A helical minibinder for ribosomal RNA small subunit methyltransferase H

Target, from Chloroflexota: MTKVNEPAISPIHVPVMSTEAIEGLGLTPGGAYIDCNVGEGGHADAIFRAGDDVSVLGIDLDDTALNFARLRLADYTDRLELAQSNFSELAHIAGGGLFEGVLFDLGVSSLQLDTPERGFSFRNEAALDMRFDPQTELTAYDIVNHYQERELAAVIREYGEEPRARSIARAIINRRRITTTTELADVVKRAVNWSTRSRVHPATRTFQALRIAVNGELDNLEKGLMAAIQALRPNGRLVVLSYHSLEDRVVKNVMRREASECICPPGLPICVCEHTPTLSLINRRVITPSDEEIRSNPRARSAKLRIAQRI

Starting binder: NRRRRRRREREFEKARRALRKFNFAMVRLRFRNRNGGKFSDKLLEQFVRTFRELRKELRAFLKA

Predicted complex (target, then binder):
Amino acid sequence: MTKVNEPAISPIHVPVMSTEAIEGLGLTPGGAYIDCNVGEGGHADAIFRAGDDVSVLGIDLDDTALNFARLRLADYTDRLELAQSNFSELAHIAGGGLFEGVLFDLGVSSLQLDTPERGFSFRNEAALDMRFDPQTELTAYDIVNHYQERELAAVIREYGEEPRARSIARAIINRRRITTTTELADVVKRAVNWSTRSRVHPATRTFQALRIAVNGELDNLEKGLMAAIQALRPNGRLVVLSYHSLEDRVVKNVMRREASECICPPGLPICVCEHTPTLSLINRRVITPSDEEIRSNPRARSAKLRIAQRI
Amino acid sequence: NRRRRRRREREFEKARRALRKFNFAMVRLRFRNRNGGKFSDKLLEQFVRTFRELRKELRAFLKA
């Protein structure tokens, strides 16, 4: 067999909250699991190591990540299938209620952050891209250089939850054309009068906002969660790791709605909706990483874990 | 009789495990077919193997 692609050497990263995620999945002997953001294969490897004869369907939009995952998971080939797909389209791949668990590890993978040409991080100079799917047309460059000030400010405010969105948008427009991630980070840093005592880099919210806008992340997340519920058998587990408040809000709202007996508008004298619950919640409060994990894995800092069970 | 009930439960769990493995083999075949992938003899043999094991475990359950 001819080796076609060999990913660049990068450190293997420990998956965030792996112990808690594996416990949440409730591994069953011979069970099948979906890893909806398989990335470099960290969680999938943990599933295989902890499970008894389990199988994994791994999904990612990023073919580079899938190539790395394929190499990492080579010992499990007979029980592994990797698919290049958007998890919002999971119903086309895995409908029919056959899976014991579905895992979402949202956000930017360690591989994407450590692969500078993708433009997800301002630690390294790169083009303003940020696409998970390189076949789509909208890039971070387009938003940064071509949106009108009002549109750019709206993206930064809404998807970054950034109170200084207008100042940042104006600074960006005054410095156009901005071609690299480090140049953008500098522009944002100068636009805000921020204290060096802050532990969050001043560009972090802007980069998050651009990523969400480029990839349609919140709409795709809701679609993916609904598809995952349909892929789960009764008593199967839905486990979601989110990394910012907007992701967590979508997850919480979907899980709460799907666990509710009634979704009628308030004030109706009788229930007229045809909703029946599809989930029960396993944890009512988010599970967060230990201080020890945050110190050893900075990627874990903002992680929130929610678990639900299919009815 | 409690002993018979426990034996039947063990055999049922074995059959359920075999069913899970057969179902995943079906997912693999469906996925490879949709993507224009080649059906290797190894993939087809895996599918047949999981079907045979499921049949074996169902027979054992029915005898329990």

The site on this methyltransferase has a largely nonpolar patch that includes Ala32, Val56, Leu57, Ile93, Leu98 and Phe99. Around it lie the acidic Asp52, Asp53, Asp78, Glu81 and Glu100, and the basic Arg233. The 64-residue binder meets this surface mainly through its first helix.

All structures and binding effects described here are computed, not measured. Each step makes one or more swaps in the running best, which is initially the starting binder.

Step 1. Is F24Y/R30Y likely to make the binder stickier toward the target? Prediction: No, likely far less sticky. In helix 1, Phe24 nestles against the target's Ala32, Ser55, Val56, Arg79 and Phe99, while Arg30 only grazes the surface. The variant cannot be placed on the target with confidence. The hydroxyl added at position 24 may fit poorly in a snug, mostly nonpolar spot, but the swaps are not tested separately. Neither is kept.

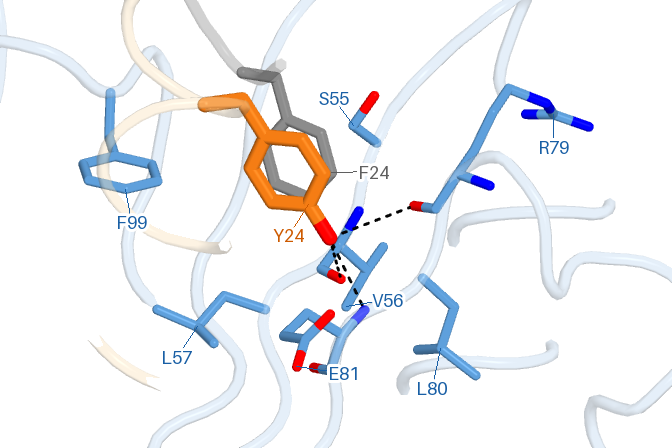
F24Y, with the old side chain in gray, the new one in orange, and target residues including Ser55, Val56 and Phe99 in blue. Each close-up shows one of several predicted models, with close polar atoms joined by dashes; the text counts only contacts that most of the models share.

Step 2. What is the expected affinity change for the R17E/R32K variant? Prediction: A decrease. Arg17 in helix 1 forms salt bridges with the target's Asp52 and Asp53. Glu17 still touches target Pro29 but brings a negative charge close to Asp53. Lys32 retains the salt bridge to target Glu81, though it loses arginine's packing there. Repulsion at position 17 seems the likelier cause, and both swaps are dropped.

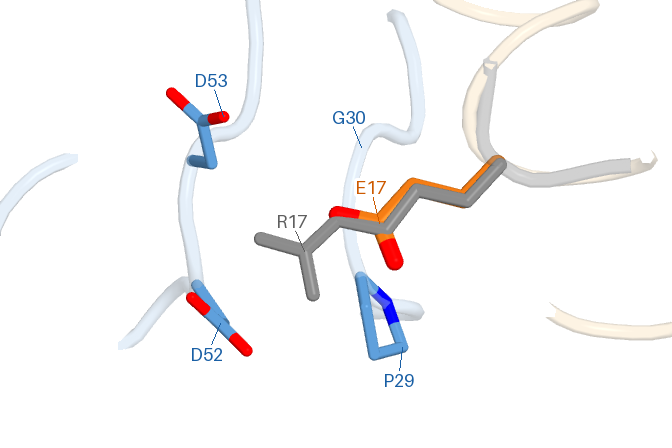
R17E beside target Pro29, Asp52 and Asp53.

Step 3. Is modelled binding preserved, improved, or reduced following K21E/Q46L? Prediction: Greatly reduced. Lys21 in helix 1 pairs with the target's Asp53, and Gln46 in helix 2 hydrogen-bonds to the backbone of target Asp78. No reliable complex emerges for the variant. Turning a salt bridge into a meeting of two acids is a plausible cause, although Leu46 may contribute. The starting binder remains the running best.

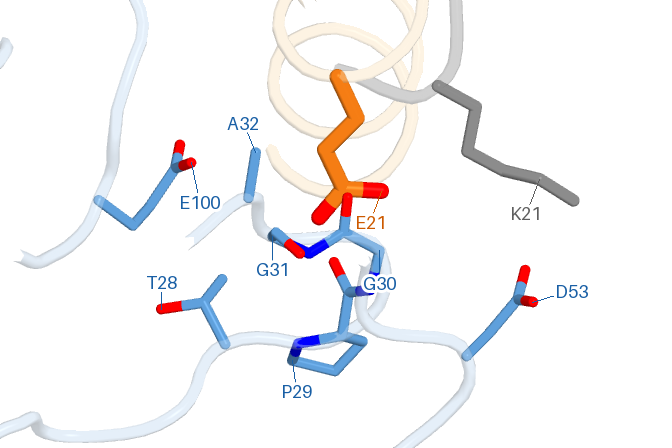
K21E, overlaid on the earlier design's pose, near target Gly30 and Asp53.

Step 4. Is it true, as my colleague expects, that N23I/R28D binds more poorly than the running best? Prediction: Yes, far more poorly. In helix 1, Asn23 rests on the target's Leu98, while Arg28 bonds to the target's Asp78 backbone and pairs with Glu81. The variant's placement is uncertain, but aspartate is probably too short to replace arginine and would face acidic neighbours. The pair is discarded.

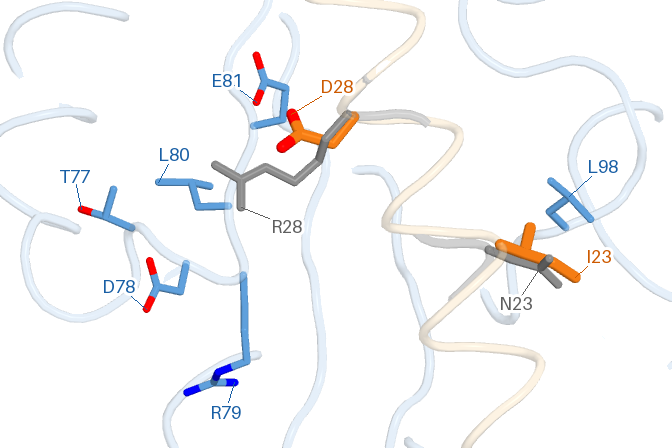
N23I/R28D, overlaid on the earlier design's pose, with target Asp78, Glu81 and Leu98.

Step 5. Is F31Y/G37K likely to make the binder stickier? Prediction: Yes, likely stickier. Tyr31 in helix 1 lies against the target's Glu81, Ala83 and Ile93, just as phenylalanine does, and loop position 37 has no lasting contact before or after. Elsewhere, binder Phe24 picks up target Leu57. A subtle shift in seating, or extra positive charge near an acidic site, may help, but neither swap can be credited alone. Both are carried forward.

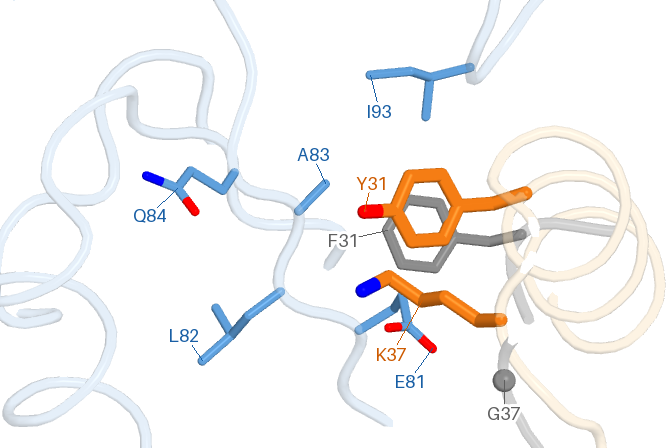
F31Y/G37K with target Glu81, Ala83 and Ile93.

Step 6. What affinity change is expected for F24W/R28N? Prediction: A large decrease. In the running best, Phe24 is surrounded by target residues including Val56, Leu57 and Phe99, and Arg28 engages target Glu81 and the Leu80 backbone. The variant yields no dependable arrangement. Tryptophan may be too bulky for this spot, and asparagine cannot form a salt bridge. Neither swap stays.

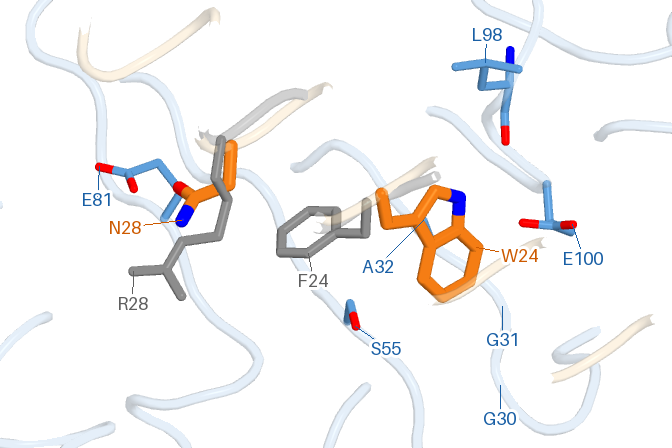
F24W/R28N, overlaid on the earlier design's pose, with target Ala32, Ser55 and Glu81.

Step 7. Is computed binding preserved, improved, or reduced following F24Y/V27L? Prediction: Sharply reduced. Val27, a helical turn from Phe24, shares its contact with the target's Phe99. The new contacts cannot be read because the variant docks unconvincingly. Both variants carrying Tyr24 fare badly, which casts suspicion on the hydroxyl without clearing Leu27. The running best is unchanged.

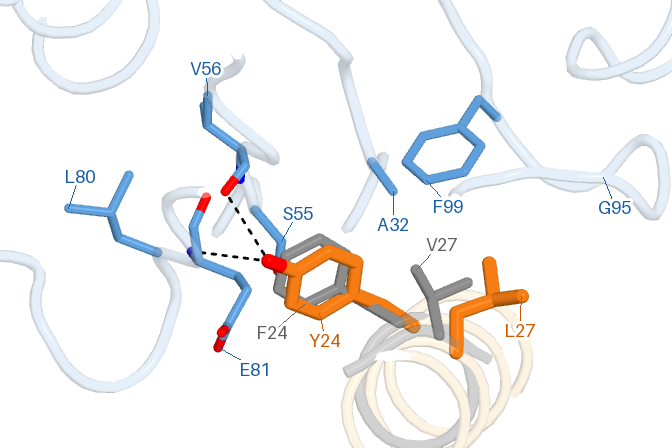
F24Y/V27L with target Ala32, Val56 and Phe99.

Step 8. My colleague expects R30K/R34Q to bind more poorly than the running best; is that so? Prediction: No, binding is comparable. Both helix 1 positions sit at the fringe of the interface. Lys30 settles against the target's Gly95, which arginine only brushes, and position 34 skims target His92 either way. These light contacts seem to matter little here, and the swaps are not adopted.

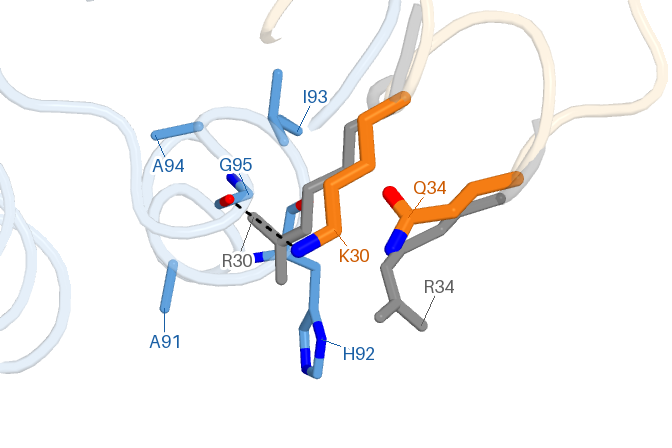
R30K/R34Q near target His92, Ile93 and Gly95.

Step 9. Is Q46V likely to make the binder stickier toward the target? Prediction: Yes, likely stickier. Gln46 in helix 2 both touches and hydrogen-bonds to the target's Asp78, whereas Val46 only touches it. The bond therefore appears dispensable, though the contacts do not explain the gain. Val46 joins the running best.

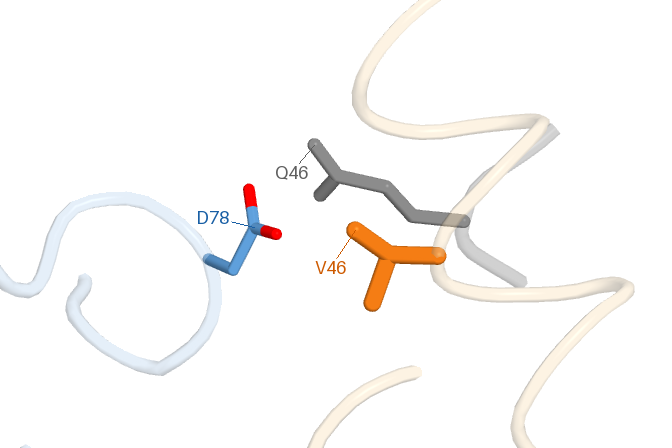
Q46V beside target Asp78.

Step 10. What is the expected affinity change for R28D/R32K? Prediction: A steep decrease. Both helix 1 arginines form salt bridges with the target's Glu81, and Arg28 also bonds to the backbone of target Asp78 and Leu80. The variant has no trustworthy bound structure. Since Lys32 keeps its salt bridge in step 2, an acid at position 28 is the stronger suspect. Both swaps are set aside.

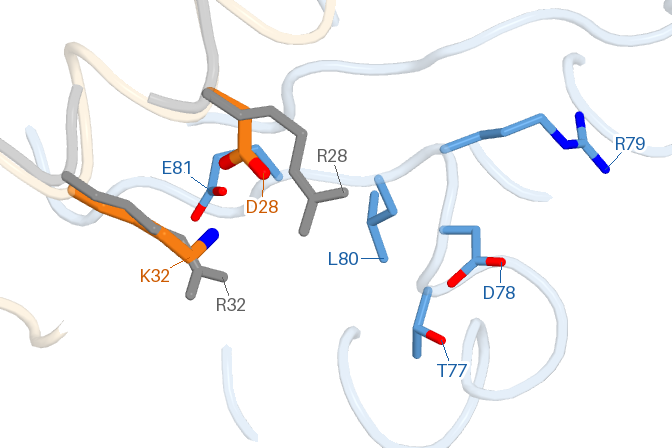
R28D/R32K, overlaid on the earlier design's pose, with target Asp78, Leu80 and Glu81.

Step 11. Is modelled binding preserved, improved, or reduced following R17V/Y31E? Prediction: Greatly reduced. Valine cannot make Arg17's salt bridges to the target's Asp52 and Asp53. Glutamate at binder position 31 removes a ring from target Ile93 and would put negative charge near Glu81. That may be the costlier change, but with no credible complex the cause stays open. Neither swap is retained.

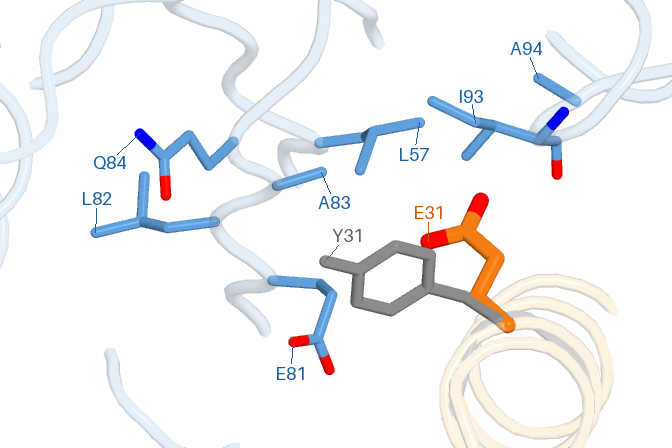
Y31E, overlaid on the earlier design's pose, with target Glu81, Ala83 and Ile93.

Step 12. Is my colleague right to predict that R17K/V27W binds more poorly than the running best? Prediction: No, it binds more strongly. Lys17 preserves the salt bridges to target Asp52 and Asp53. Where Val27 reaches only the target's Phe99, Trp27 also covers Leu57, Glu81, Ile93, Ala94 and Leu98, and hydrogen-bonds to the Ala94 backbone. Binder Arg34 gains a bond to the target's Ile93 backbone, while Phe24 gives up target Leu57 and Leu80, and Tyr31 gives up Ala83. The broad indole ring probably drives the gain by burying nonpolar surface, though it is not tested alone. Both swaps are carried forward.

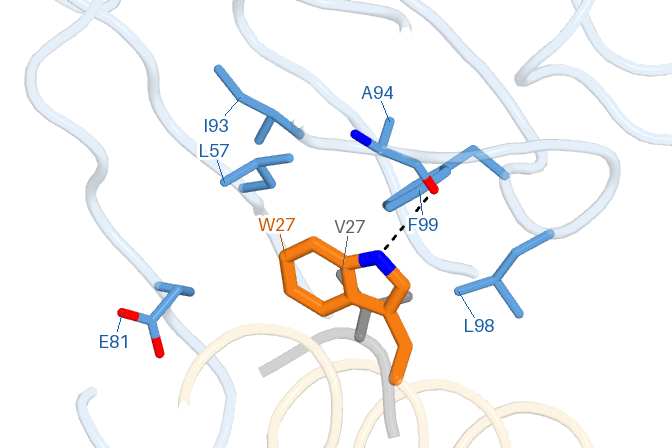
V27W among target Leu57, Ile93, Ala94, Leu98 and Phe99.

Step 13. Is N23R likely to make the binder stickier? Prediction: No, likely unchanged. Arg23 in helix 1 keeps asparagine's contact with the target's Leu98 and adds a salt bridge to Glu100, but it also lies against the target's positive Arg233. Binder Trp27 loses its packing against Ala94. The gains and costs may cancel, and Asn23 stays.

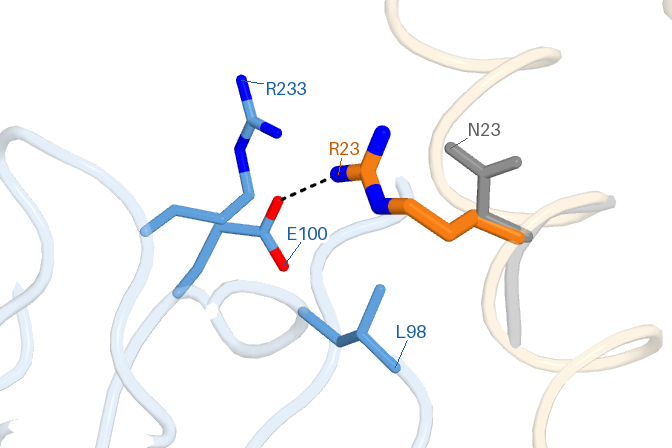
N23R with target Leu98, Glu100 and Arg233.

Step 14. What affinity change is expected for K17A/N23R? Prediction: None to speak of. Arg23 makes the same mixed contacts as in step 13. Ala17 still touches the target's Pro29 but forfeits both salt bridges, and binder Arg20 loses contact with target Thr28. As N23R alone also changes little, the bridges from position 17 appear expendable, perhaps because water competes for them. Neither swap is kept.

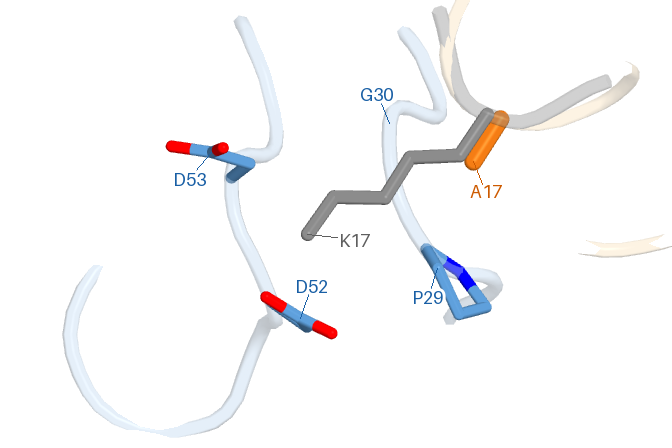
K17A beside target Pro29, Asp52 and Asp53.

The overall best design carries R17K/V27W/F31Y/G37K/Q46V. It is predicted to bind far better than the starting binder, and its interface is modelled with confidence.

Final binder: NRRRRRRREREFEKARKALRKFNFAMWRLRYRNRNGKKFSDKLLEVFVRTFRELRKELRAFLKA

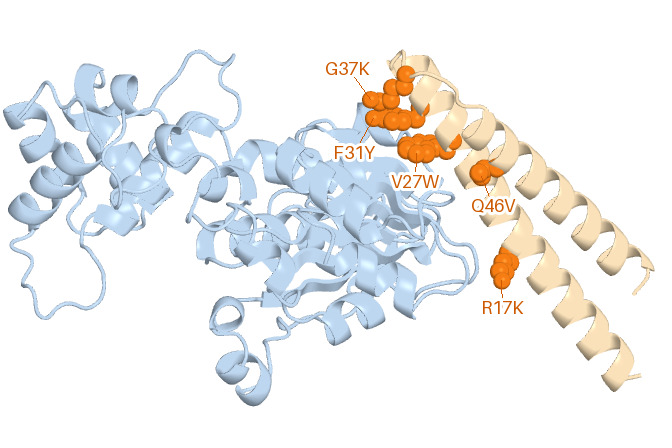
The final complex, with the target in pale blue, the binder in pale orange, and side chains that differ from the start as orange spheres.

The predictions favor a row of aromatic side chains along binder helix 1: phenylalanine at 24 against target Val56 and Phe99, tryptophan at 27 spanning Leu57, Ile93 and Leu98, and tyrosine at 31 over Glu81 and Ile93. Around these they favor positive residues facing the target's acids, notably Lys21 toward Asp53 and Arg28 toward Glu81, although that evidence comes from paired swaps. Binder Arg20, Arg32, Lys42 and Arg49 supply further modelled salt bridges. Valine is preferred to glutamine at 46, while positions 17, 23, 30 and 34 tolerate some change. The predictions argue against acidic side chains at binder positions 17, 21, 28 and 31, and against enlarging Phe24 to tyrosine or tryptophan.